# Design review: a minibinder against FERM domain-containing protein 4B-like

The target was FERM domain-containing protein 4B-like, from Euteleostomi.

Target sequence: MTEGRLCQVQLLEDRKLELLVQQRLLSYELLDLVSSHFNLKEKEFFGIAFCDDNGQRKWLQMDRRVLEHDFSKKSGPIALNFLVRFYLESITQLKDITTVELFFLNAKSAVYNGIIEVESENVFKLAANALQEAKGDYTR

Starting binder sequence: SERERLKNLGLNVFGAALAGLGITPRQFLSVSEDYLDRLGRELDASFARARTAEEVIDVGVEHAQRFADYYRRENQ

In silico complex, binder last:
């Protein structure tokens, strides 16, 4: 009888947090653990995502147990992602520097890793052009 | 929804563009609350009017450039 499952939570950098997740752990408790790692206060803007067997991204439901979700049937550790979930009407209402830092990291990941559901090549070209122009201005 | 997806795309482009322009999280939060409130309202209005991914990308980039210009002017 397995009392827990090994999970790898991909953080917004190249780091992963590996956790043994027990059957009774609720999803908001996992979010609290990950948020504590960052010393994040405004955790309401974030969530934990997984991909099912069809490659569809789904969010852990905060009031459900982590291990009750329909994870991919692949063997090995459960792959999870810590991501921005609830985009504000205005990003400018963030109050804490840690929250803004995580938003910037999430934004960079979304643009450069093709998480956004538009033509990735066009998005990367537009972002790259803006970054190249800005780099030129900045180096002056 | 489709509109929410476009808004999220635009906000991600805005954040990525700010980072590419060298704006740190501390610098972003250092401007006045009045300026941030106006920026937020302009972003919301512009994203609400946009109909395509290209439009929200343009909105994100343009506002990031405006922020960087404003920040440099105010901190000379």

All structures and binding changes here are computed predictions, not measurements.

## Contacts from binder helices 4 and 2

The predicted outcome of I57M was a loss of binding to the target. In the starting design, which served as the running best, Ile57 on binder helix 4 rested against target Leu126. The candidate could not be placed reliably on the target, perhaps because flexible methionine made a poorer partner for that leucine than compact, branched isoleucine.

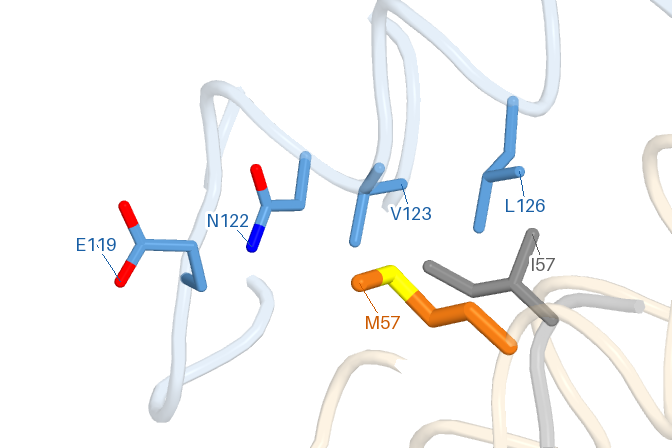
I57M near target Asn122, Val123 and Leu126, with the old side chain in gray, the new one in orange and target residues in blue. Throughout, dashed lines are the polar contacts of just the one model drawn; the description keeps to bonds found in a majority of the models.

What L29Q produced was much weaker predicted binding. Leu29 on binder helix 2 lay against target Asp96, Ile97 and Val100, and with glutamine no dependable complex emerged. A polar amide probably gained too little from the two aliphatic side chains to repay the cost of shedding water.

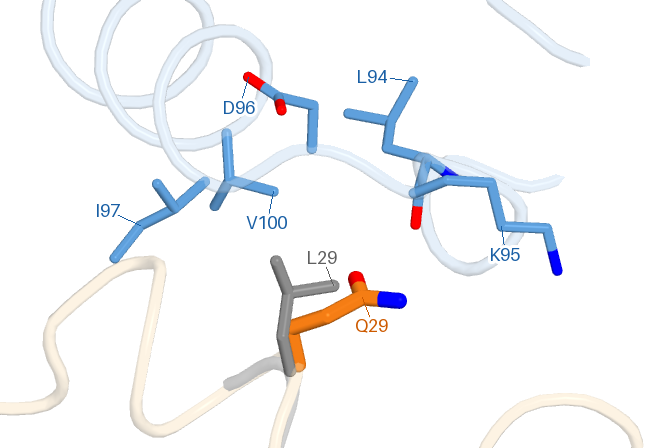
L29Q laid onto the earlier design's pose, beside target Asp96, Ile97 and Val100.

I57H was annotated as affinity-reducing in the prediction. It put a polar ring where binder Ile57 had met target Leu126, and the binder's position became uncertain. Together with the methionine result, this suggested that isoleucine's shape mattered as well as its hydrophobicity.

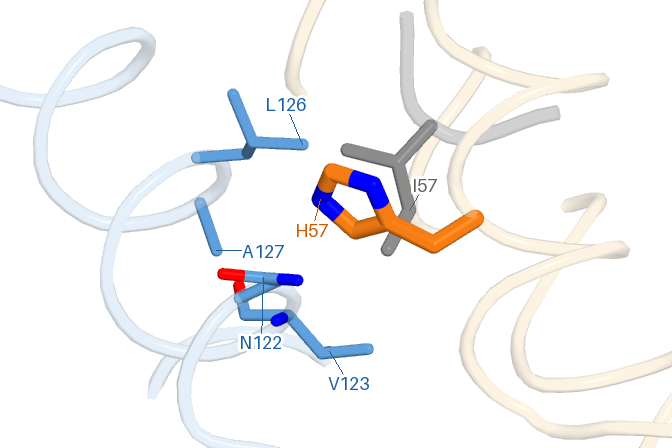
I57H with target Val123, Leu126 and Ala127.

## Binder helices 1 and 3, from target Tyr87 to Val111

K7S and A16L were evaluated together, and the candidate was predicted to bind far more weakly than the running best. On binder helix 1, Lys7 had formed a salt bridge with target Glu89, while Ala16 sat against target Lys108 and Val111. Serine gave up the charge and leucine may have crowded a snug site, but with no trustworthy structure and two simultaneous replacements, the cause stayed open.

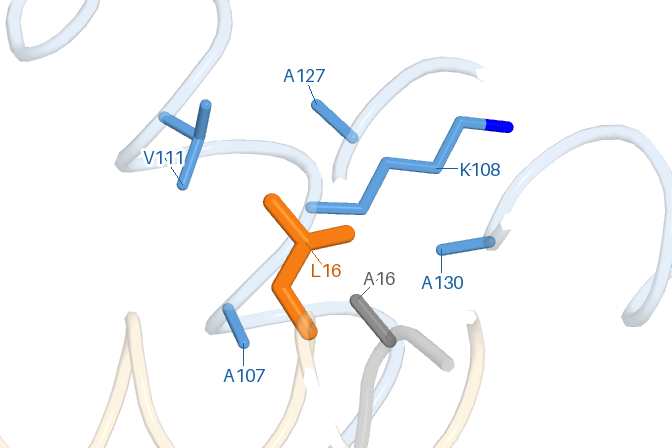
A16L among target Ala107, Lys108 and Val111.

The model suggested that L36V left affinity lower than before. Leu36 on binder helix 3 had touched target Thr92. Valine is shorter and less suited to helices, and either property could have mattered, though the candidate's contacts were unresolved.

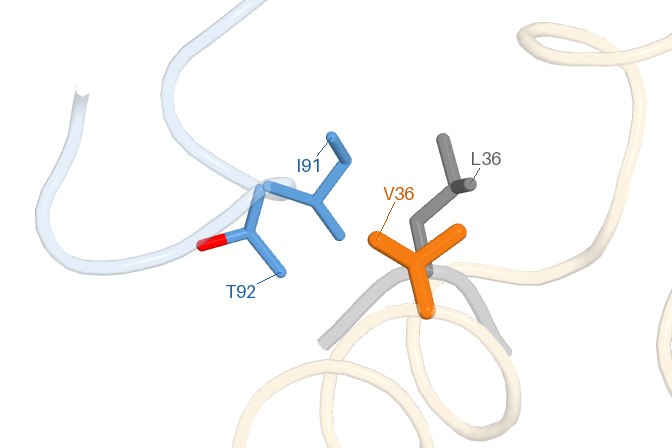
L36V beside target Ile91 and Thr92.

The computed outcome of K7M with N12L was a loss of binding. Binder Asn12 had hydrogen-bonded to target Tyr87 and fitted against it, Ala107 and Ala110. Neither new side chain could supply the old polar interaction, whether that bond or binder Lys7's salt bridge. No clear binding mode emerged to show which mattered.

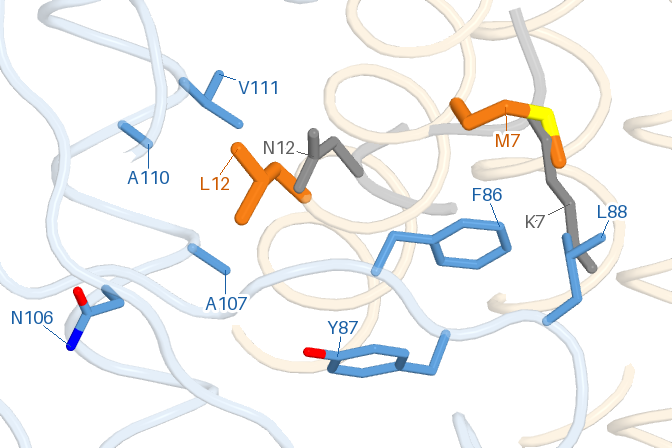
N12L and K7M with target Tyr87, Leu88, Ala107 and Ala110.

What K7R with V13L produced was much weaker modelled binding. Arginine kept the positive charge that had paired with target Glu89, and binder Val13 had only grazed target Val111. These contacts did not explain why two conservative replacements left the binder without a convincing placement.

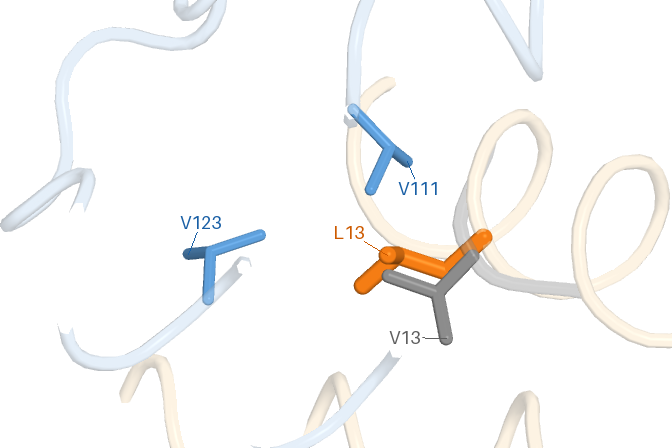
V13L laid onto the earlier design's pose, near target Val111 and Val123.

The prediction marked N12P with E54N as strongly affinity-reducing. Proline could not reproduce binder Asn12's hydrogen bond to target Tyr87, and it tends to disrupt helices. On binder helix 4, asparagine shortened a side chain that had leaned on target Leu126. Proline seemed the likelier cause, but it was not tested alone and the complex was poorly defined.

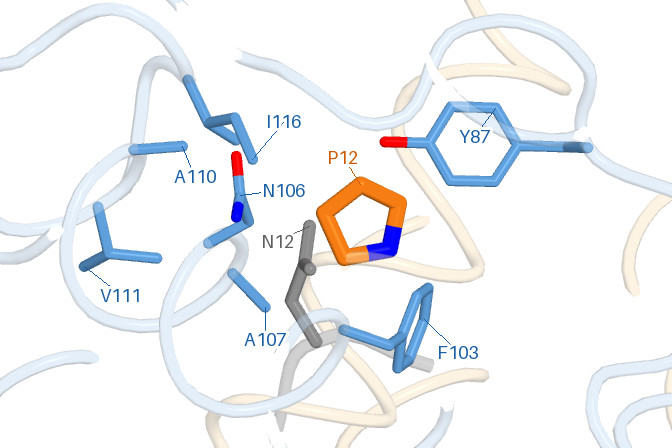
N12P with target Tyr87, Asn106, Ala107 and Ala110.

Evaluated alone, N12R gave a binder expected to bind far more weakly than the running best. Its bound arrangement was unclear, but long, charged arginine probably fitted badly among target Tyr87, Ala107 and Ala110. A preference for a compact hydrogen-bonding residue would also be consistent with the leucine and proline candidates.

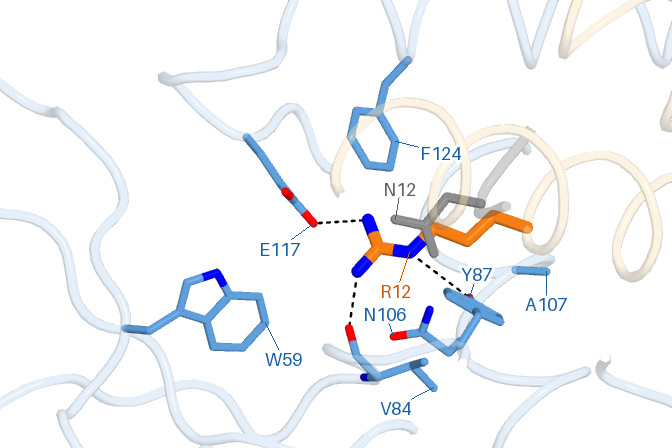
N12R with target Trp59, Tyr87, Asn106 and Glu117.

The model suggested that L11I with G15L left affinity far higher than before, and this candidate became the running best. Binder Gly15 had scarcely reached target Phe104 and Ala107, whereas Leu15 nestled against both and against Phe103. Binder residue 11 moved its contact from target Tyr87 to Leu88. Leucine plausibly filled a vacant hydrophobic space and steadied helix 1, although neither replacement was tested separately.

Elsewhere, binder Leu9, Ala19 and Leu43 gained contacts with target Phe124, Phe104 and Ile91, respectively. Binder Asn12, Phe28 and Leu29 lost theirs with target Ala110, Val100 and Asp96.

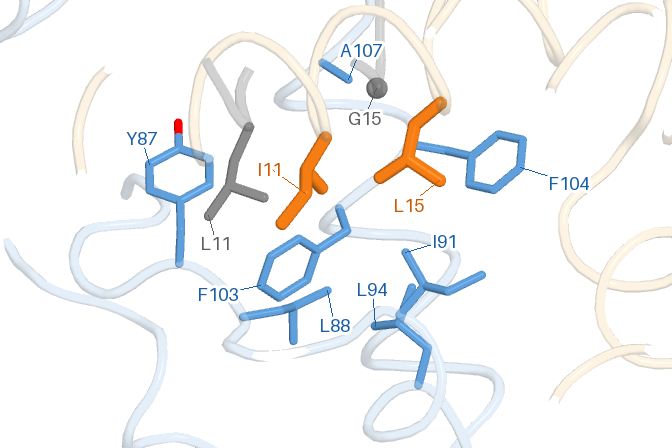
G15L and L11I with target Tyr87, Leu88, Phe103, Phe104 and Ala107.

## Around target Tyr87 and Ile91

With Ile11 and Leu15 carried forward in the binder, the predicted outcome of N8L with L43F was a large loss of binding. Binder Asn8 had lain against target Tyr87, and binder Leu43 on helix 3 against target Ile91. Losing the amide or adding a bulky ring might have disturbed this region, but the modelled complex was too uncertain to say.

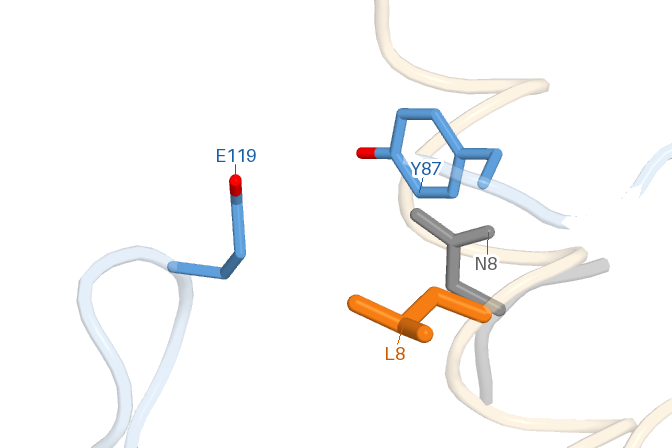
N8L with target Tyr87 and Glu119.

What F14I produced was weaker predicted binding. Binder Phe14 had rested on target Ile91, which the smaller isoleucine only brushed. Binder Asp44 also lost its hydrogen bond and packing with target Ser90. The ring's reach probably helped to seat this part of the interface.

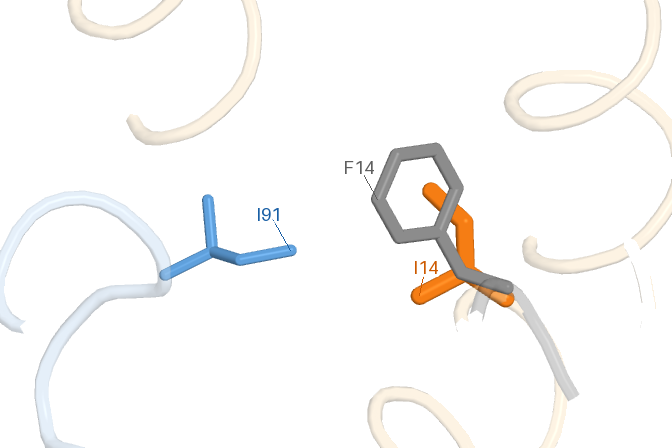
F14I beside target Ile91.

The computed annotation for N8L with L9I was strongly affinity-reducing. Binder residue 8 left target Tyr87 and found no lasting partner, while binder residue 9 traded target Val123 and Phe124 for Ile116. The binder shifted, separating its Arg26 from target Ile97 and its Asp44 from target Ser90. Both candidates containing N8L had now fared badly, which cast suspicion on it without isolating it.

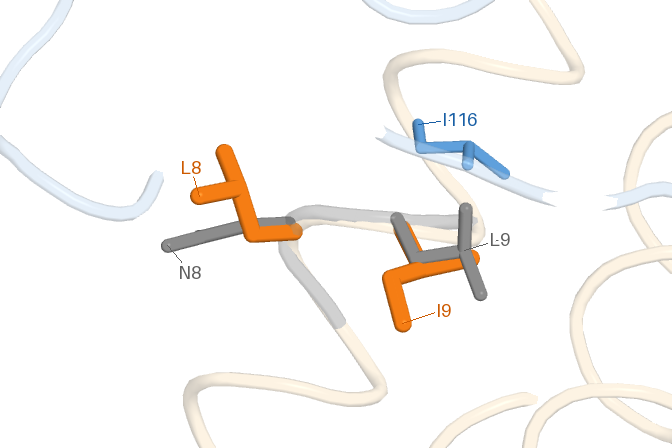
L9I and N8L near target Ile116, with the old binder laid onto the new pose.

## The target's Phe104 helix and the interface margins

When L18R and D69T were evaluated, the candidate was predicted to bind far more weakly than the running best. Binder Leu18 had covered part of target Phe104, whereas Asp69 on binder helix 4 had no consistent target partner. No reliable complex resulted. Charge on the hydrophobic patch was the simpler explanation, though threonine might also have unsettled helix 4.

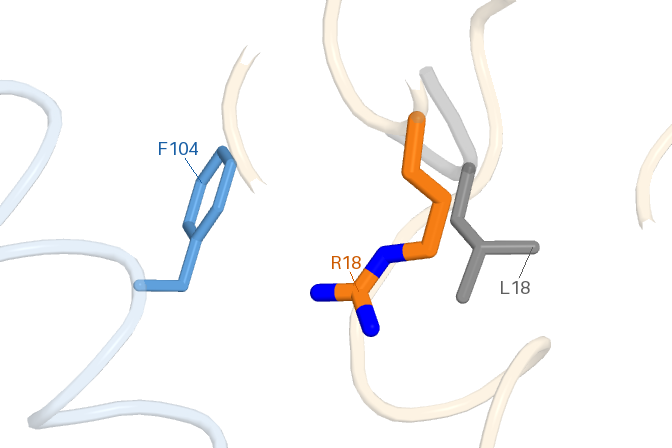
L18R beside target Phe104.

According to the model, P25I left affinity far lower than before. Pro25 on binder helix 2 had tucked against target Val100, Glu101 and Phe104, and the candidate had no well-defined placement. Since isoleucine is also nonpolar, proline's compact ring or its restraint of the backbone was probably what counted.

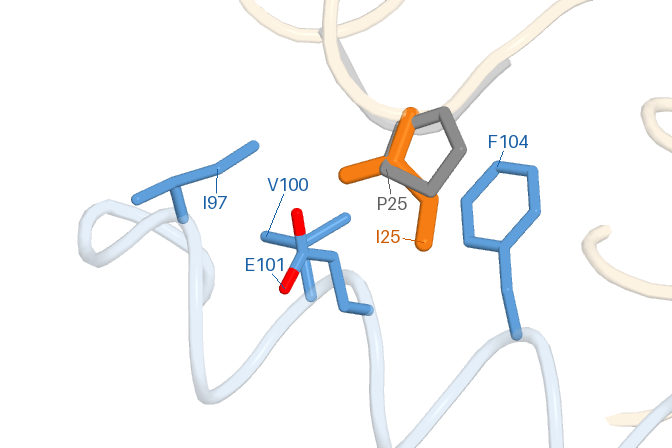
P25I laid onto the earlier design's pose, with target Val100, Glu101 and Phe104.

The predicted outcome of K7E was a gain in binding, and it joined L11I and G15L in the running best. Just before this replacement, binder Lys7 had lain against target Glu89 and hydrogen-bonded to its backbone. Glu7 made no persistent target contact, as might be expected near a like charge.

Binder Ile11 returned from target Leu88 to Tyr87, binder Leu15 reached target Ile91, and binder Leu36 gained a backbone hydrogen bond with target Thr92. Meanwhile, binder Leu43 left target Ile91, and binder Asp44 lost its hydrogen bond to target Ser90. The benefit may have come from this resettling, since no direct contact of the glutamate explained it.

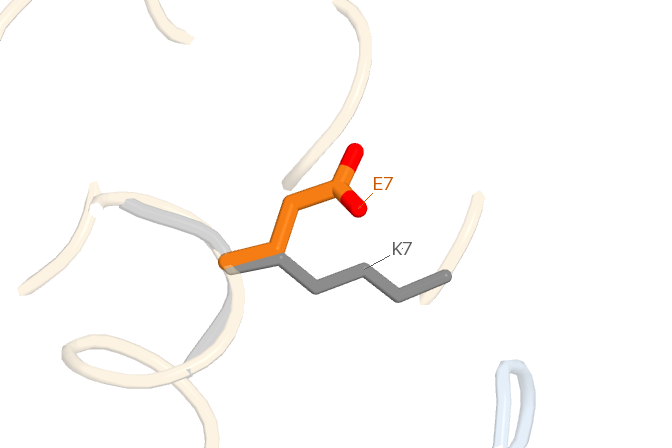
K7E with the old binder laid onto the new pose and no target residue near enough to be drawn.

What P25W with E54R produced was much weaker expected binding. Binder Glu54 had no stable target contact by this stage, while binder Pro25 still met target Val100, Glu101 and Phe104. The candidate could not be positioned with confidence. Losing proline was a plausible cause, as with P25I, although arginine may have contributed.

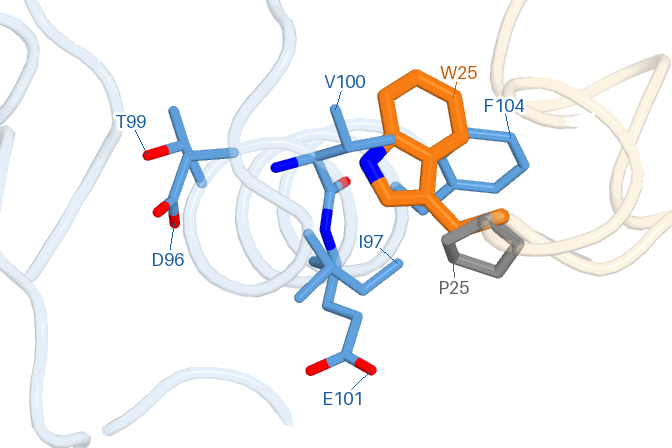
P25W laid onto the earlier design's pose, with target Ile97, Val100, Glu101 and Phe104.

N8A with L21Y was annotated as affinity-reducing by the model. Binder Ala8 kept the contact with target Tyr87. Binder Tyr21 lay against target Lys135, where leucine had only skimmed target Ala134. Binder Leu43 and Asp44 recovered the interactions lost with K7E, but binder Ile11 left target Ile91, and binder Leu36 lost both its packing and its hydrogen bond with target Thr92. The exchange appeared unfavorable, though it could not be assigned to either replacement.

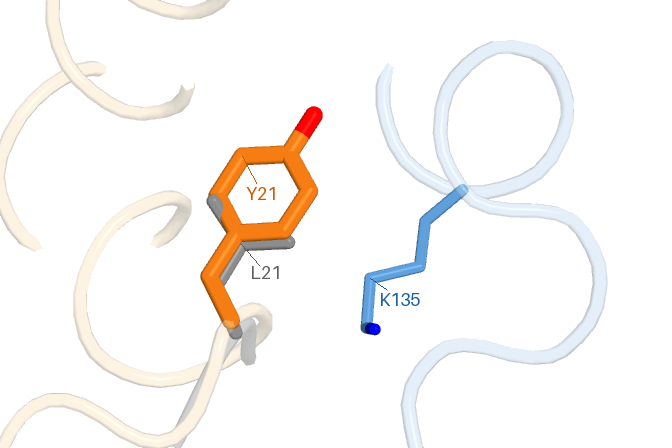
L21Y beside target Lys135, with the old binder laid onto the new pose.

Evaluation of L18P with A53K gave a binder predicted to bind far more weakly than the running best. Binder Pro18 still touched target Phe104, and binder residue 53, previously without a regular partner, just reached target Val118. Binder Glu33 gained a salt bridge with target Lys95, but binder Ile11 and Leu15 both left target Ile91, and binder Arg26 left target Ile97. Proline may have distorted helix 1, although its effect was not isolated.

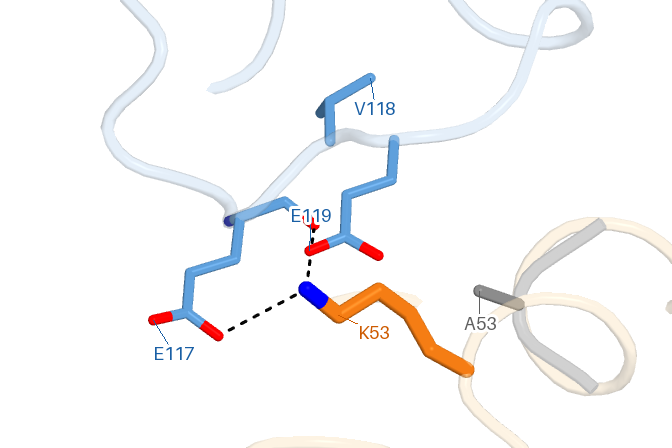
A53K near target Glu117, Val118 and Glu119.

## The interface as a whole

The best design overall carried L11I, G15L and K7E. It was predicted to bind far better than the start, and its interface was modelled with confidence.

Final binder sequence: SERERLENLGINVFLAALAGLGITPRQFLSVSEDYLDRLGRELDASFARARTAEEVIDVGVEHAQRFADYYRRENQ

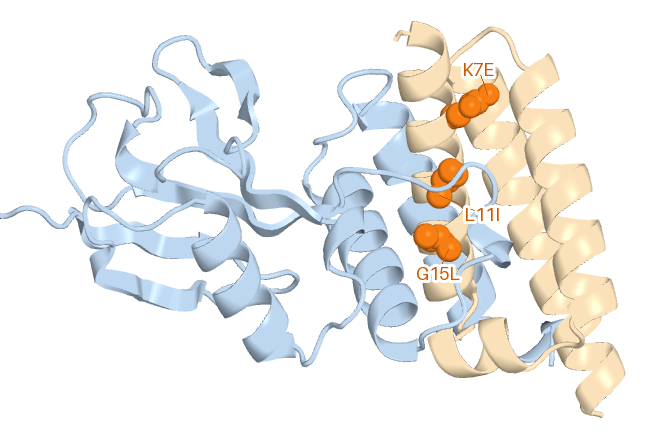
The whole final complex, with the target in pale blue, the binder in pale orange and the side chains changed from the start as orange spheres.

The predictions favored hydrophobic coverage of target Ile91, Phe103, Phe104 and Ala107. Binder Leu15 reached across that patch, supported on helix 1 by aliphatic Ile11 and Leu18, aromatic Phe14, and small Ala16 and Ala19. At target Tyr87, they favored hydrogen-bonding Asn12 on the binder, with weaker evidence for keeping Asn8. Glutamate was preferred to lysine at binder position 7 once Ile11 and Leu15 were present, so pairing with target Glu89 appeared dispensable there.

On the other binder helices, the predictions favored compact Pro25 and aromatic Phe28 against target Phe104, although the latter was never varied. They also favored branched aliphatic binder residues: Leu29 against target Ile97 and Val100, Leu36 against target Thr92, and Ile57 against target Leu126.

Single replacements in the binder argued against arginine at 12, glutamine at 29, shorter side chains at 14 and 36, and giving up Pro25 or Ile57. Paired replacements argued, less conclusively, against proline within helix 1, leucine at 8, extra bulk at 16 and charge at 18.